The binding site on this target set an awkward chemical problem: greasy side chains lay among dense charge. One helix offered nonpolar residues, acids and bases almost side by side, while a neighboring strand presented its backbone and several tyrosines. A binder therefore had to cover the nonpolar patches while matching charges of both signs. The target was a GIY-YIG domain-containing protein from Pseudomonadota; this fold is best known from DNA-cutting enzymes. All structures and outcomes were computed, not measured: a prediction model judged how each sequence change affected the interface.

Target sequence: MGIERIYFVYLLASRPFGTLYVGVTNDLIARSYDHRTGAIPGFTKKYGVHRLVWFEQHSSIETAMLREKRIKRWRREWKFNLIENTNRHWEDYYPRLLEAGWFAVRDSVGR

Starting binder, a minibinder of 86 residues: SIEEYLKRLKKIKDPEDKGRVLFLLFHQLKERSPEAVSEYESELPFSKNGNFYYDSGSDDDDDPAYSDEELSKILRVLMEIYKKSQ

In the starting model, the binder used its second helix and a long loop. On the helix, R20 formed a salt bridge with target E68 and lay against M65 and K69, while F23 and L24 covered I61 and M65. In the loop, K48 paired with D34, D55 with R31, and D60 with R76. The backbones of F52, Y54 and D59 hydrogen-bonded to the target strands, and those of G57 and S58 to K72. Each variant was built from the best design so far, and its substitutions were kept only if predicted affinity increased.

The first variant combined D55H and D63E, and predicted affinity was essentially unchanged. D55 had hydrogen-bonded to target Y21 and paired with R31; H55 kept only its contact with Y21. Residue 63 had no steady target contact before or after. Histidine's aromatic ring probably suited Y21, which may have offset the lost charge pairing.

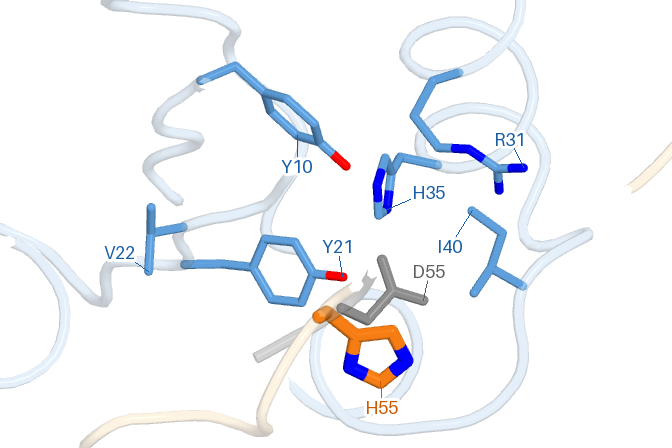
Close-up of D55H, with the old side chain in gray, the new one in orange and target residues, including Y21 and R31, in blue. Here and below, any dashes link polar atoms that lie close in one sampled model; some don't hold up in repeat predictions, and the text doesn't count them.

E31Q, on the second helix, was tested alone. It left predicted affinity about where it was. Neither E31 nor Q31 held a steady target contact, so removing this charge probably cost little. New hydrogen bonds from H27 to Y7 and from D55 to Y10 brought no clear predicted benefit.

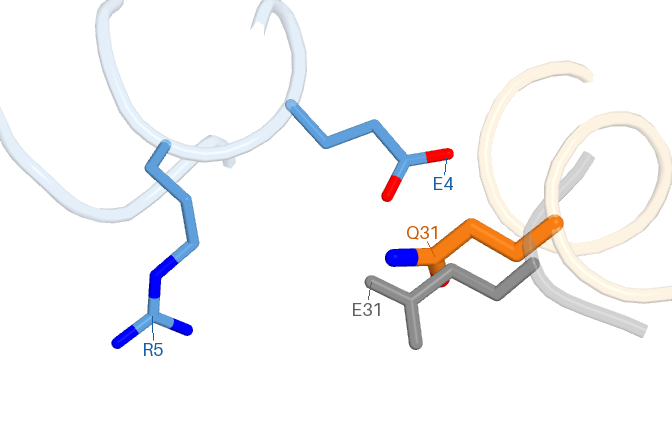
Close-up of E31Q near target residues E4 and R5.

Y5N on the first helix was paired with G57A in the loop, and predicted affinity decreased sharply. Y5 had hydrogen-bonded to target E62, and the backbone of G57 to K72. The model could not place this variant reliably, so its new contacts could not be read. The added methyl at position 57 may have crowded a tight spot, but the pair was not separated.

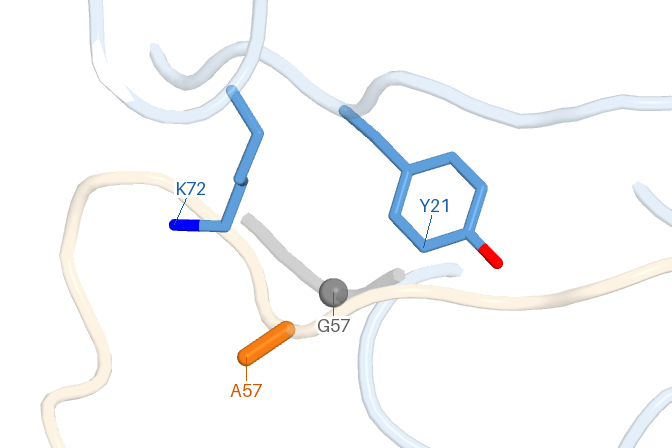
Close-up of G57A beside target residues Y21 and K72.

R20Q and D61G were then introduced together; the result was a large decrease in predicted affinity. Q20 still touched M65 and K69 but lost the salt bridge with E68, as expected for a neutral side chain. G61 lost the contact D61 had made with F43, and backbone hydrogen bonds from G57 and D59 also disappeared. The separate contributions remained unknown.

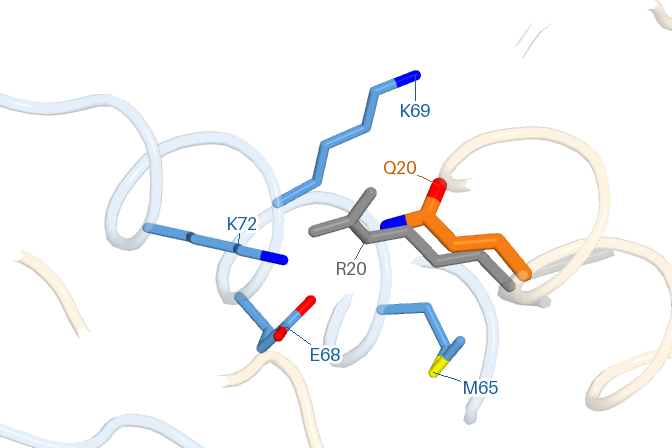
Close-up of R20Q with target residues M65, E68, K69 and K72.

Next came R20Y as a single substitution, and predicted affinity again decreased sharply. Y20 contacted M65, E68 and K69 and even hydrogen-bonded to E68, but it could not replace arginine's salt bridge. The missing positive charge was the likeliest reason. Backbone hydrogen bonds from G57 and S58 to K72 were lost as well.

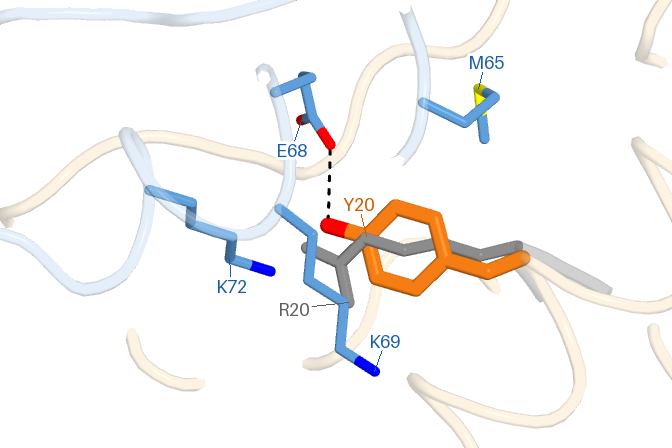
Close-up of R20Y with target residues M65, E68, K69 and K72.

Two neighboring loop tyrosines were replaced in the variant Y53S plus Y54F, and predicted affinity increased. S53 still touched T25 and R31 and added a hydrogen bond to T25. F54 kept the contacts of Y54: its backbone bonded to V24 and its ring lay against M65 and E68. Losing a hydroxyl probably suited the nonpolar side of M65. New salt bridges, E16 with K72 and D17 with R73, also appeared. The two substitutions were not tested apart, and both were carried forward in the new best design so far.

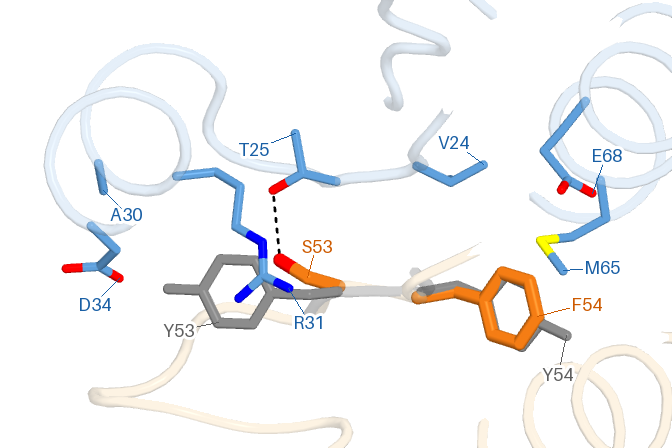
Close-up of Y53S and Y54F among target residues including V24, T25, R31, M65 and E68.

With R20Q and F54M combined, predicted affinity decreased by a large margin. R20 had bridged to E68, and F54 had covered M65; the variant's own placement was too uncertain to show what replaced those contacts. Glutamine's lack of charge offered one plausible reason, though the pair left the effect of F54M unresolved.

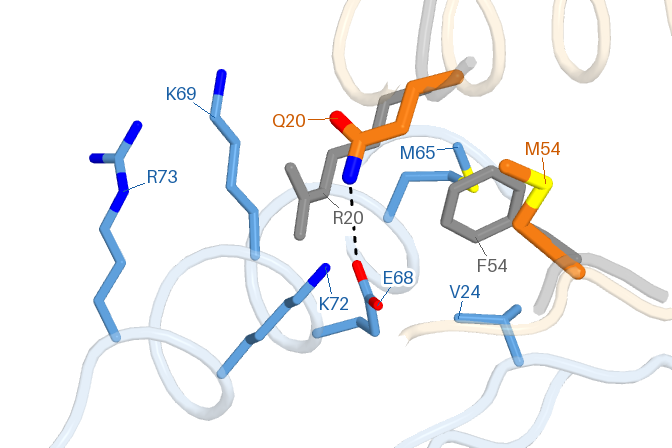
Close-up of R20Q and F54M near target residues including V24, M65, E68 and K69.

L24D was joined by D59Q, and predicted affinity decreased sharply. L24 had rested on I61, E62 and M65, while D59 had paired with R76 and K79 and touched L20. No dependable placement emerged for the variant. An acid at position 24 would probably have been a poor match for the nonpolar I61 and M65, but D59Q may also have contributed.

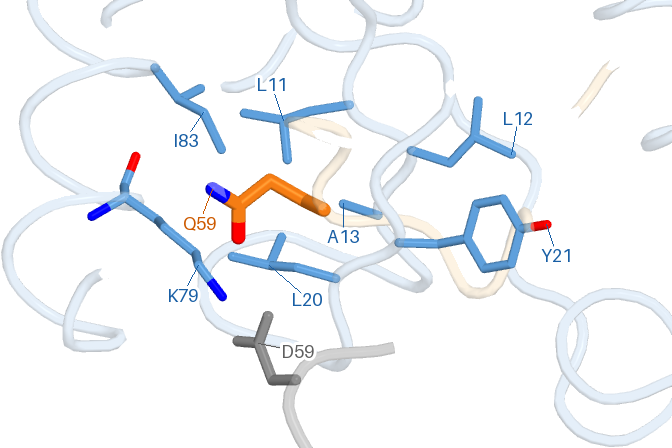
Close-up of D59Q, laid onto the earlier design's pose, near target residues including L20, Y21 and K79.

The next pair was L24P and D55E, for which predicted affinity also fell far below that of the best design so far. The interface could not be modelled with confidence. Proline tends to disrupt helices, so L24P may have disturbed the surface that held L24 against I61 and M65. D55E kept the negative charge, but its own effect was hidden by the pairing.

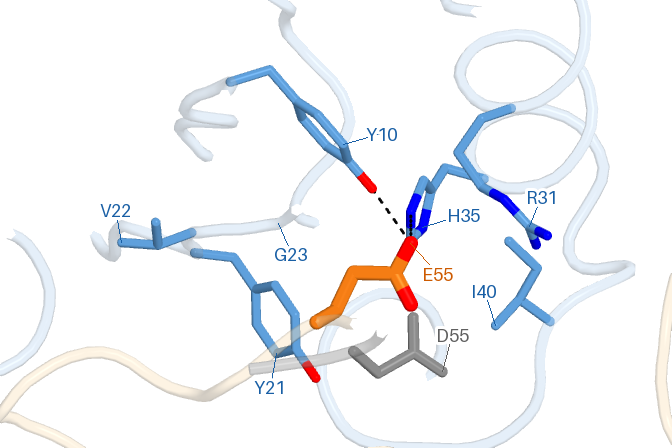
Close-up of D55E near target residues including Y10, Y21 and R31.

K30Q and S53E were made together, and predicted affinity decreased, though less severely. K30 had sat near the like-charged R5, and Q30 removed that repulsion. E53 gained a salt bridge with R31 and hydrogen bonds to Y10 and Y21. Elsewhere, K48 lost its salt bridge with D34 and N51 its hydrogen bond to D27, losses that may have outweighed the gains.

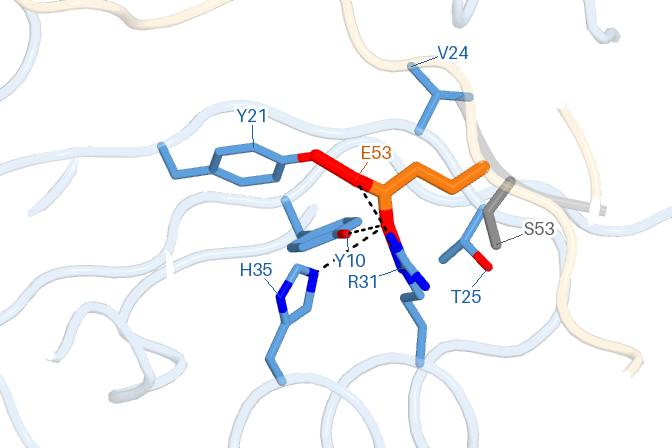
Close-up of S53E with target residues including Y10, Y21, T25 and R31.

R20K, tested alone, changed one basic side chain for another, and predicted affinity decreased sharply. The model gave no trustworthy placement. Because lysine kept the positive charge, charge alone evidently did not satisfy this position in the predictions; arginine's larger, flatter charged group may have suited E68 and M65 better.

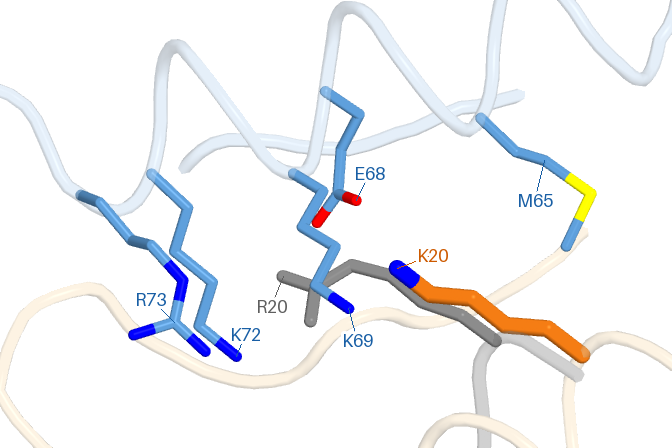
Close-up of R20K with target residues M65, E68, K69, K72 and R73.

R20Q was then tested without a partner, and a large decrease in predicted affinity followed. Although the contacts of Q20 could not be read reliably, this variant showed that R20Q was enough by itself to produce such a drop. The likely reason was that glutamine could not form the salt bridge with E68.

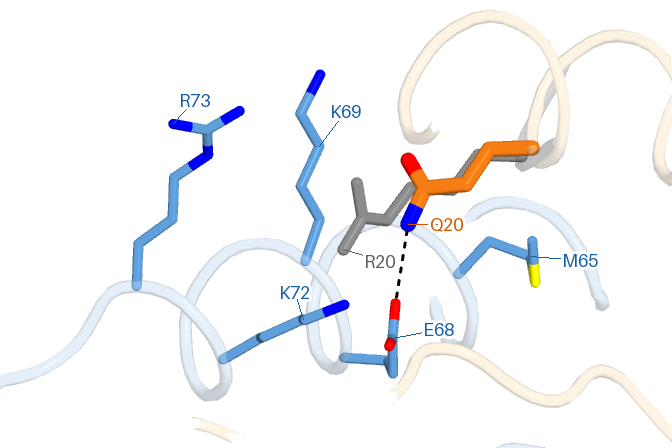
Close-up of R20Q with target residues M65, E68, K69, K72 and R73.

Y5E and R20K formed the next pair, and predicted affinity decreased sharply. Y5 had made only marginal contact with E62, and an acid there probably risked repulsion. R20K had already given a large drop alone, however, so the contribution of Y5E could not be judged, and the uncertain placement offered no help.

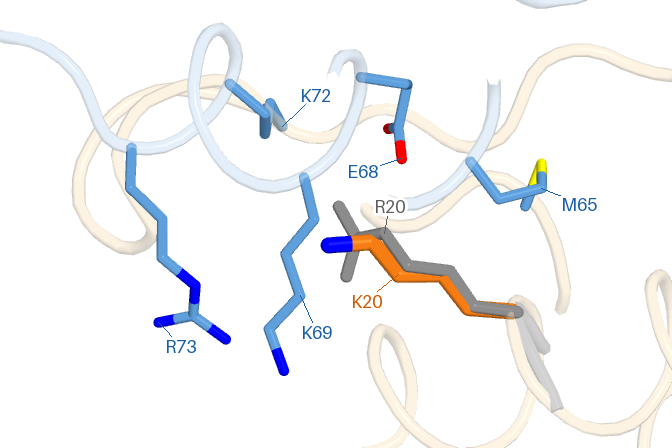
Close-up of R20K, laid onto the earlier design's pose, near target residues including M65, E68 and K69.

L24F accompanied D55Y, and predicted affinity decreased by a large margin. F24 kept contact with I61, E62 and M65. Y55 touched Y21, I40 and F43 but gave up the salt bridge with R31. Contacts from S53 to T25 and from S56 to E68 were also lost. The bulk of both new rings may have strained the fit, but the contacts did not settle which mattered.

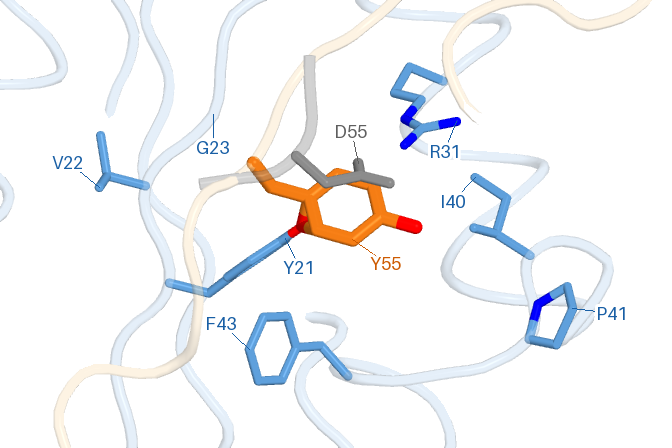
Close-up of D55Y with target residues including Y21, R31, I40 and F43.

In the variant carrying K48V and D55E, predicted affinity decreased. E55 retained the hydrogen bond to Y21 and the salt bridge with R31. V48, by contrast, only grazed R31 and D34, and the salt bridge between K48 and D34 was gone. Losing that positive charge was a plausible cause, though D55E could not be excluded.

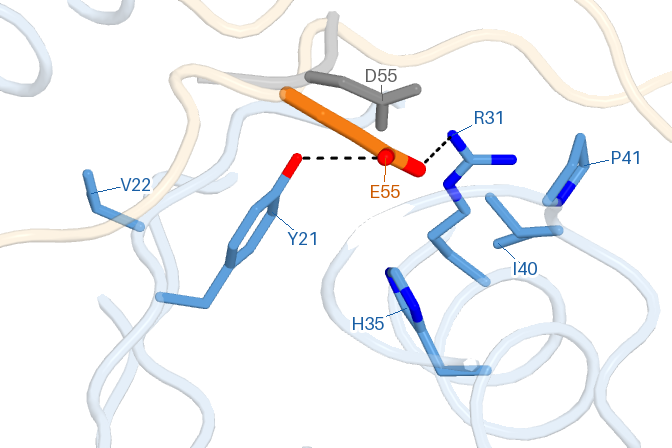
Close-up of D55E with target residues including Y21, R31 and I40.

S58P was a single substitution in the loop, and predicted affinity increased. P58 still touched F43, and its backbone still hydrogen-bonded to K72. Proline's less polar side chain probably suited F43 better than serine's. H27 gained a hydrogen bond to Y7 and D55 one to Y10, while the E16–K72 salt bridge was lost. S58P was carried forward.

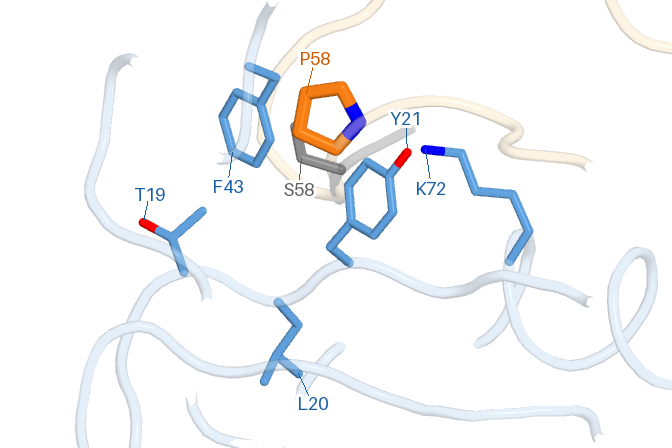
Close-up of S58P with target residues T19, L20, Y21, F43 and K72.

R32K and F52I were combined, and predicted affinity increased again. Residue 32 had no steady target contact before or after. I52 kept the contacts of F52 with Y7 and N26, along with its backbone hydrogen bonds to T25 and N26. A smaller nonpolar side chain may have fitted this patch better, but the recorded contacts did not explain the gain. Both substitutions were carried forward.

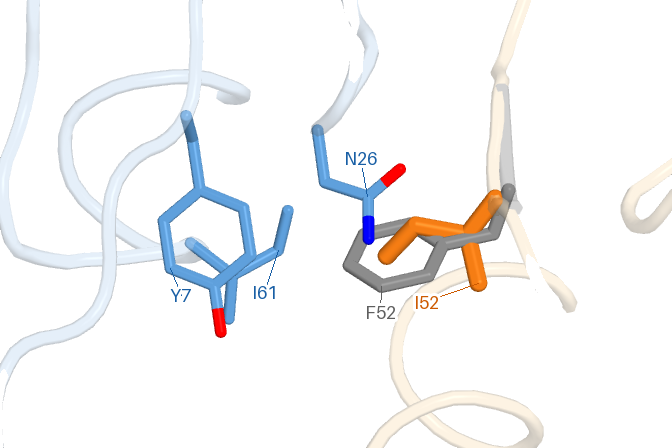
Close-up of F52I with target residues Y7, N26 and I61.

F54L and D61T were paired, and predicted affinity decreased. L54 kept its backbone hydrogen bond to V24 and its contact with M65 but no longer touched E68. T61 made only a slight contact with Y47. Leucine probably covered less surface than the flat phenylalanine ring, although D61T may have shared the effect.

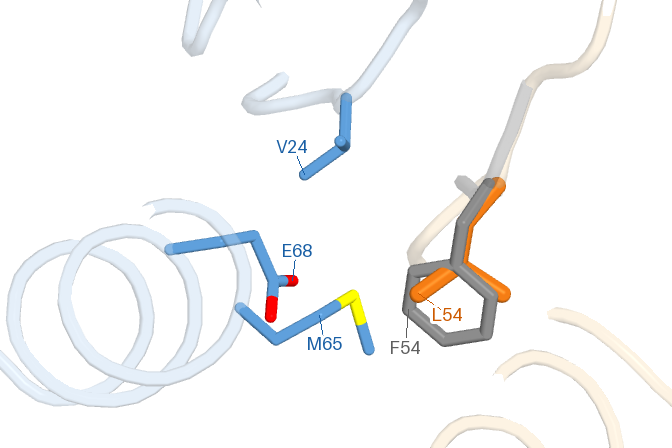
Close-up of F54L with target residues V24, M65 and E68.

I52H was combined with G57W, and predicted affinity decreased sharply. H52 lost its contact with Y7 and the backbone hydrogen bond to T25, keeping only the bonding to N26. W57 reached Y21 and F43 and kept its backbone bond to K72. Histidine's polarity probably suited the Y7 patch less well than isoleucine, but the effect of the bulky W57 was not separated.

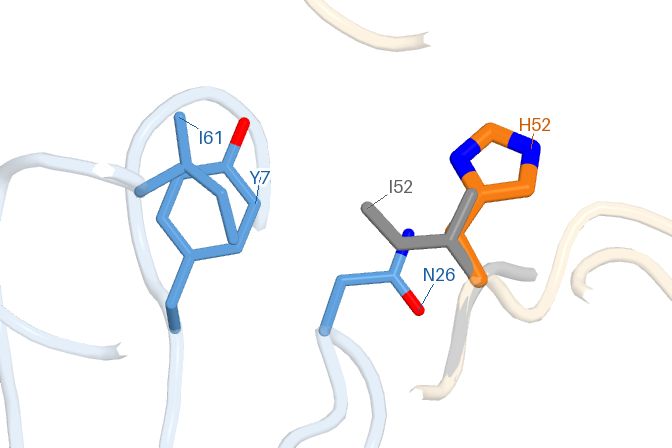
Close-up of I52H with target residues Y7, N26 and I61.

The overall best design was therefore the one carrying R32K, F52I, Y53S, Y54F and S58P, whose predicted affinity was far higher than that of the starting binder.

Best design: SIEEYLKRLKKIKDPEDKGRVLFLLFHQLKEKSPEAVSEYESELPFSKNGNISFDSGPDDDDDPAYSDEELSKILRVLMEIYKKSQ

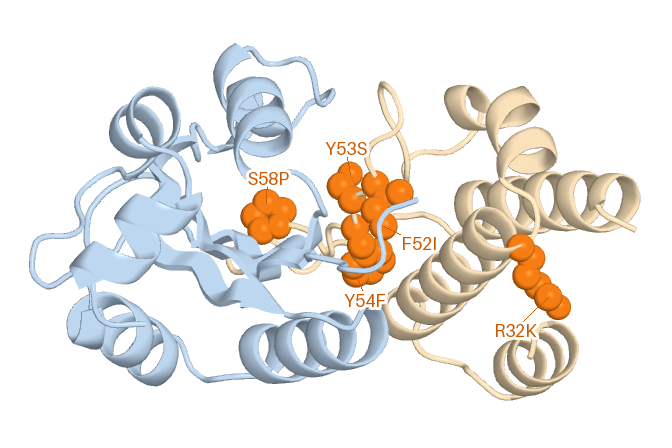
The whole final complex, with the target in pale blue, the binder in pale orange and the side chains that differ from the start as orange spheres.

For this target, the predictions most firmly favored arginine at binder position 20, facing E68, M65 and K69. Tyrosine, lysine and glutamine each brought a large predicted loss when tested alone, so neither contact nor positive charge was enough by itself. At position 24, leucine was favored against I61 and M65; aspartate, proline and phenylalanine all appeared in much weaker variants, but always with partners.

In the loop, the predictions favored a nonpolar side chain at position 52, with isoleucine ahead of phenylalanine in a paired test, and phenylalanine at position 54 against M65. Serine at position 53 arrived with F54, so its own value remained uncertain. Proline at position 58, beside F43, had the clearest support because it was tested alone. Glycine at position 57 was the cautious choice, since alanine and tryptophan both occurred in strongly weakened pairs.

Charge matching also mattered: lysine at position 48 faced D34, and aspartates at positions 59 and 60 faced basic residues of the target. Evidence for the first two came only from pairs, and D60 was never varied. Position 55 was less clear, because histidine was tolerated in the starting background while glutamate and tyrosine appeared only in weaker pairs. The predictions advised against polar or helix-breaking residues on the I61–M65 patch and against trading away R20, even for another basic residue.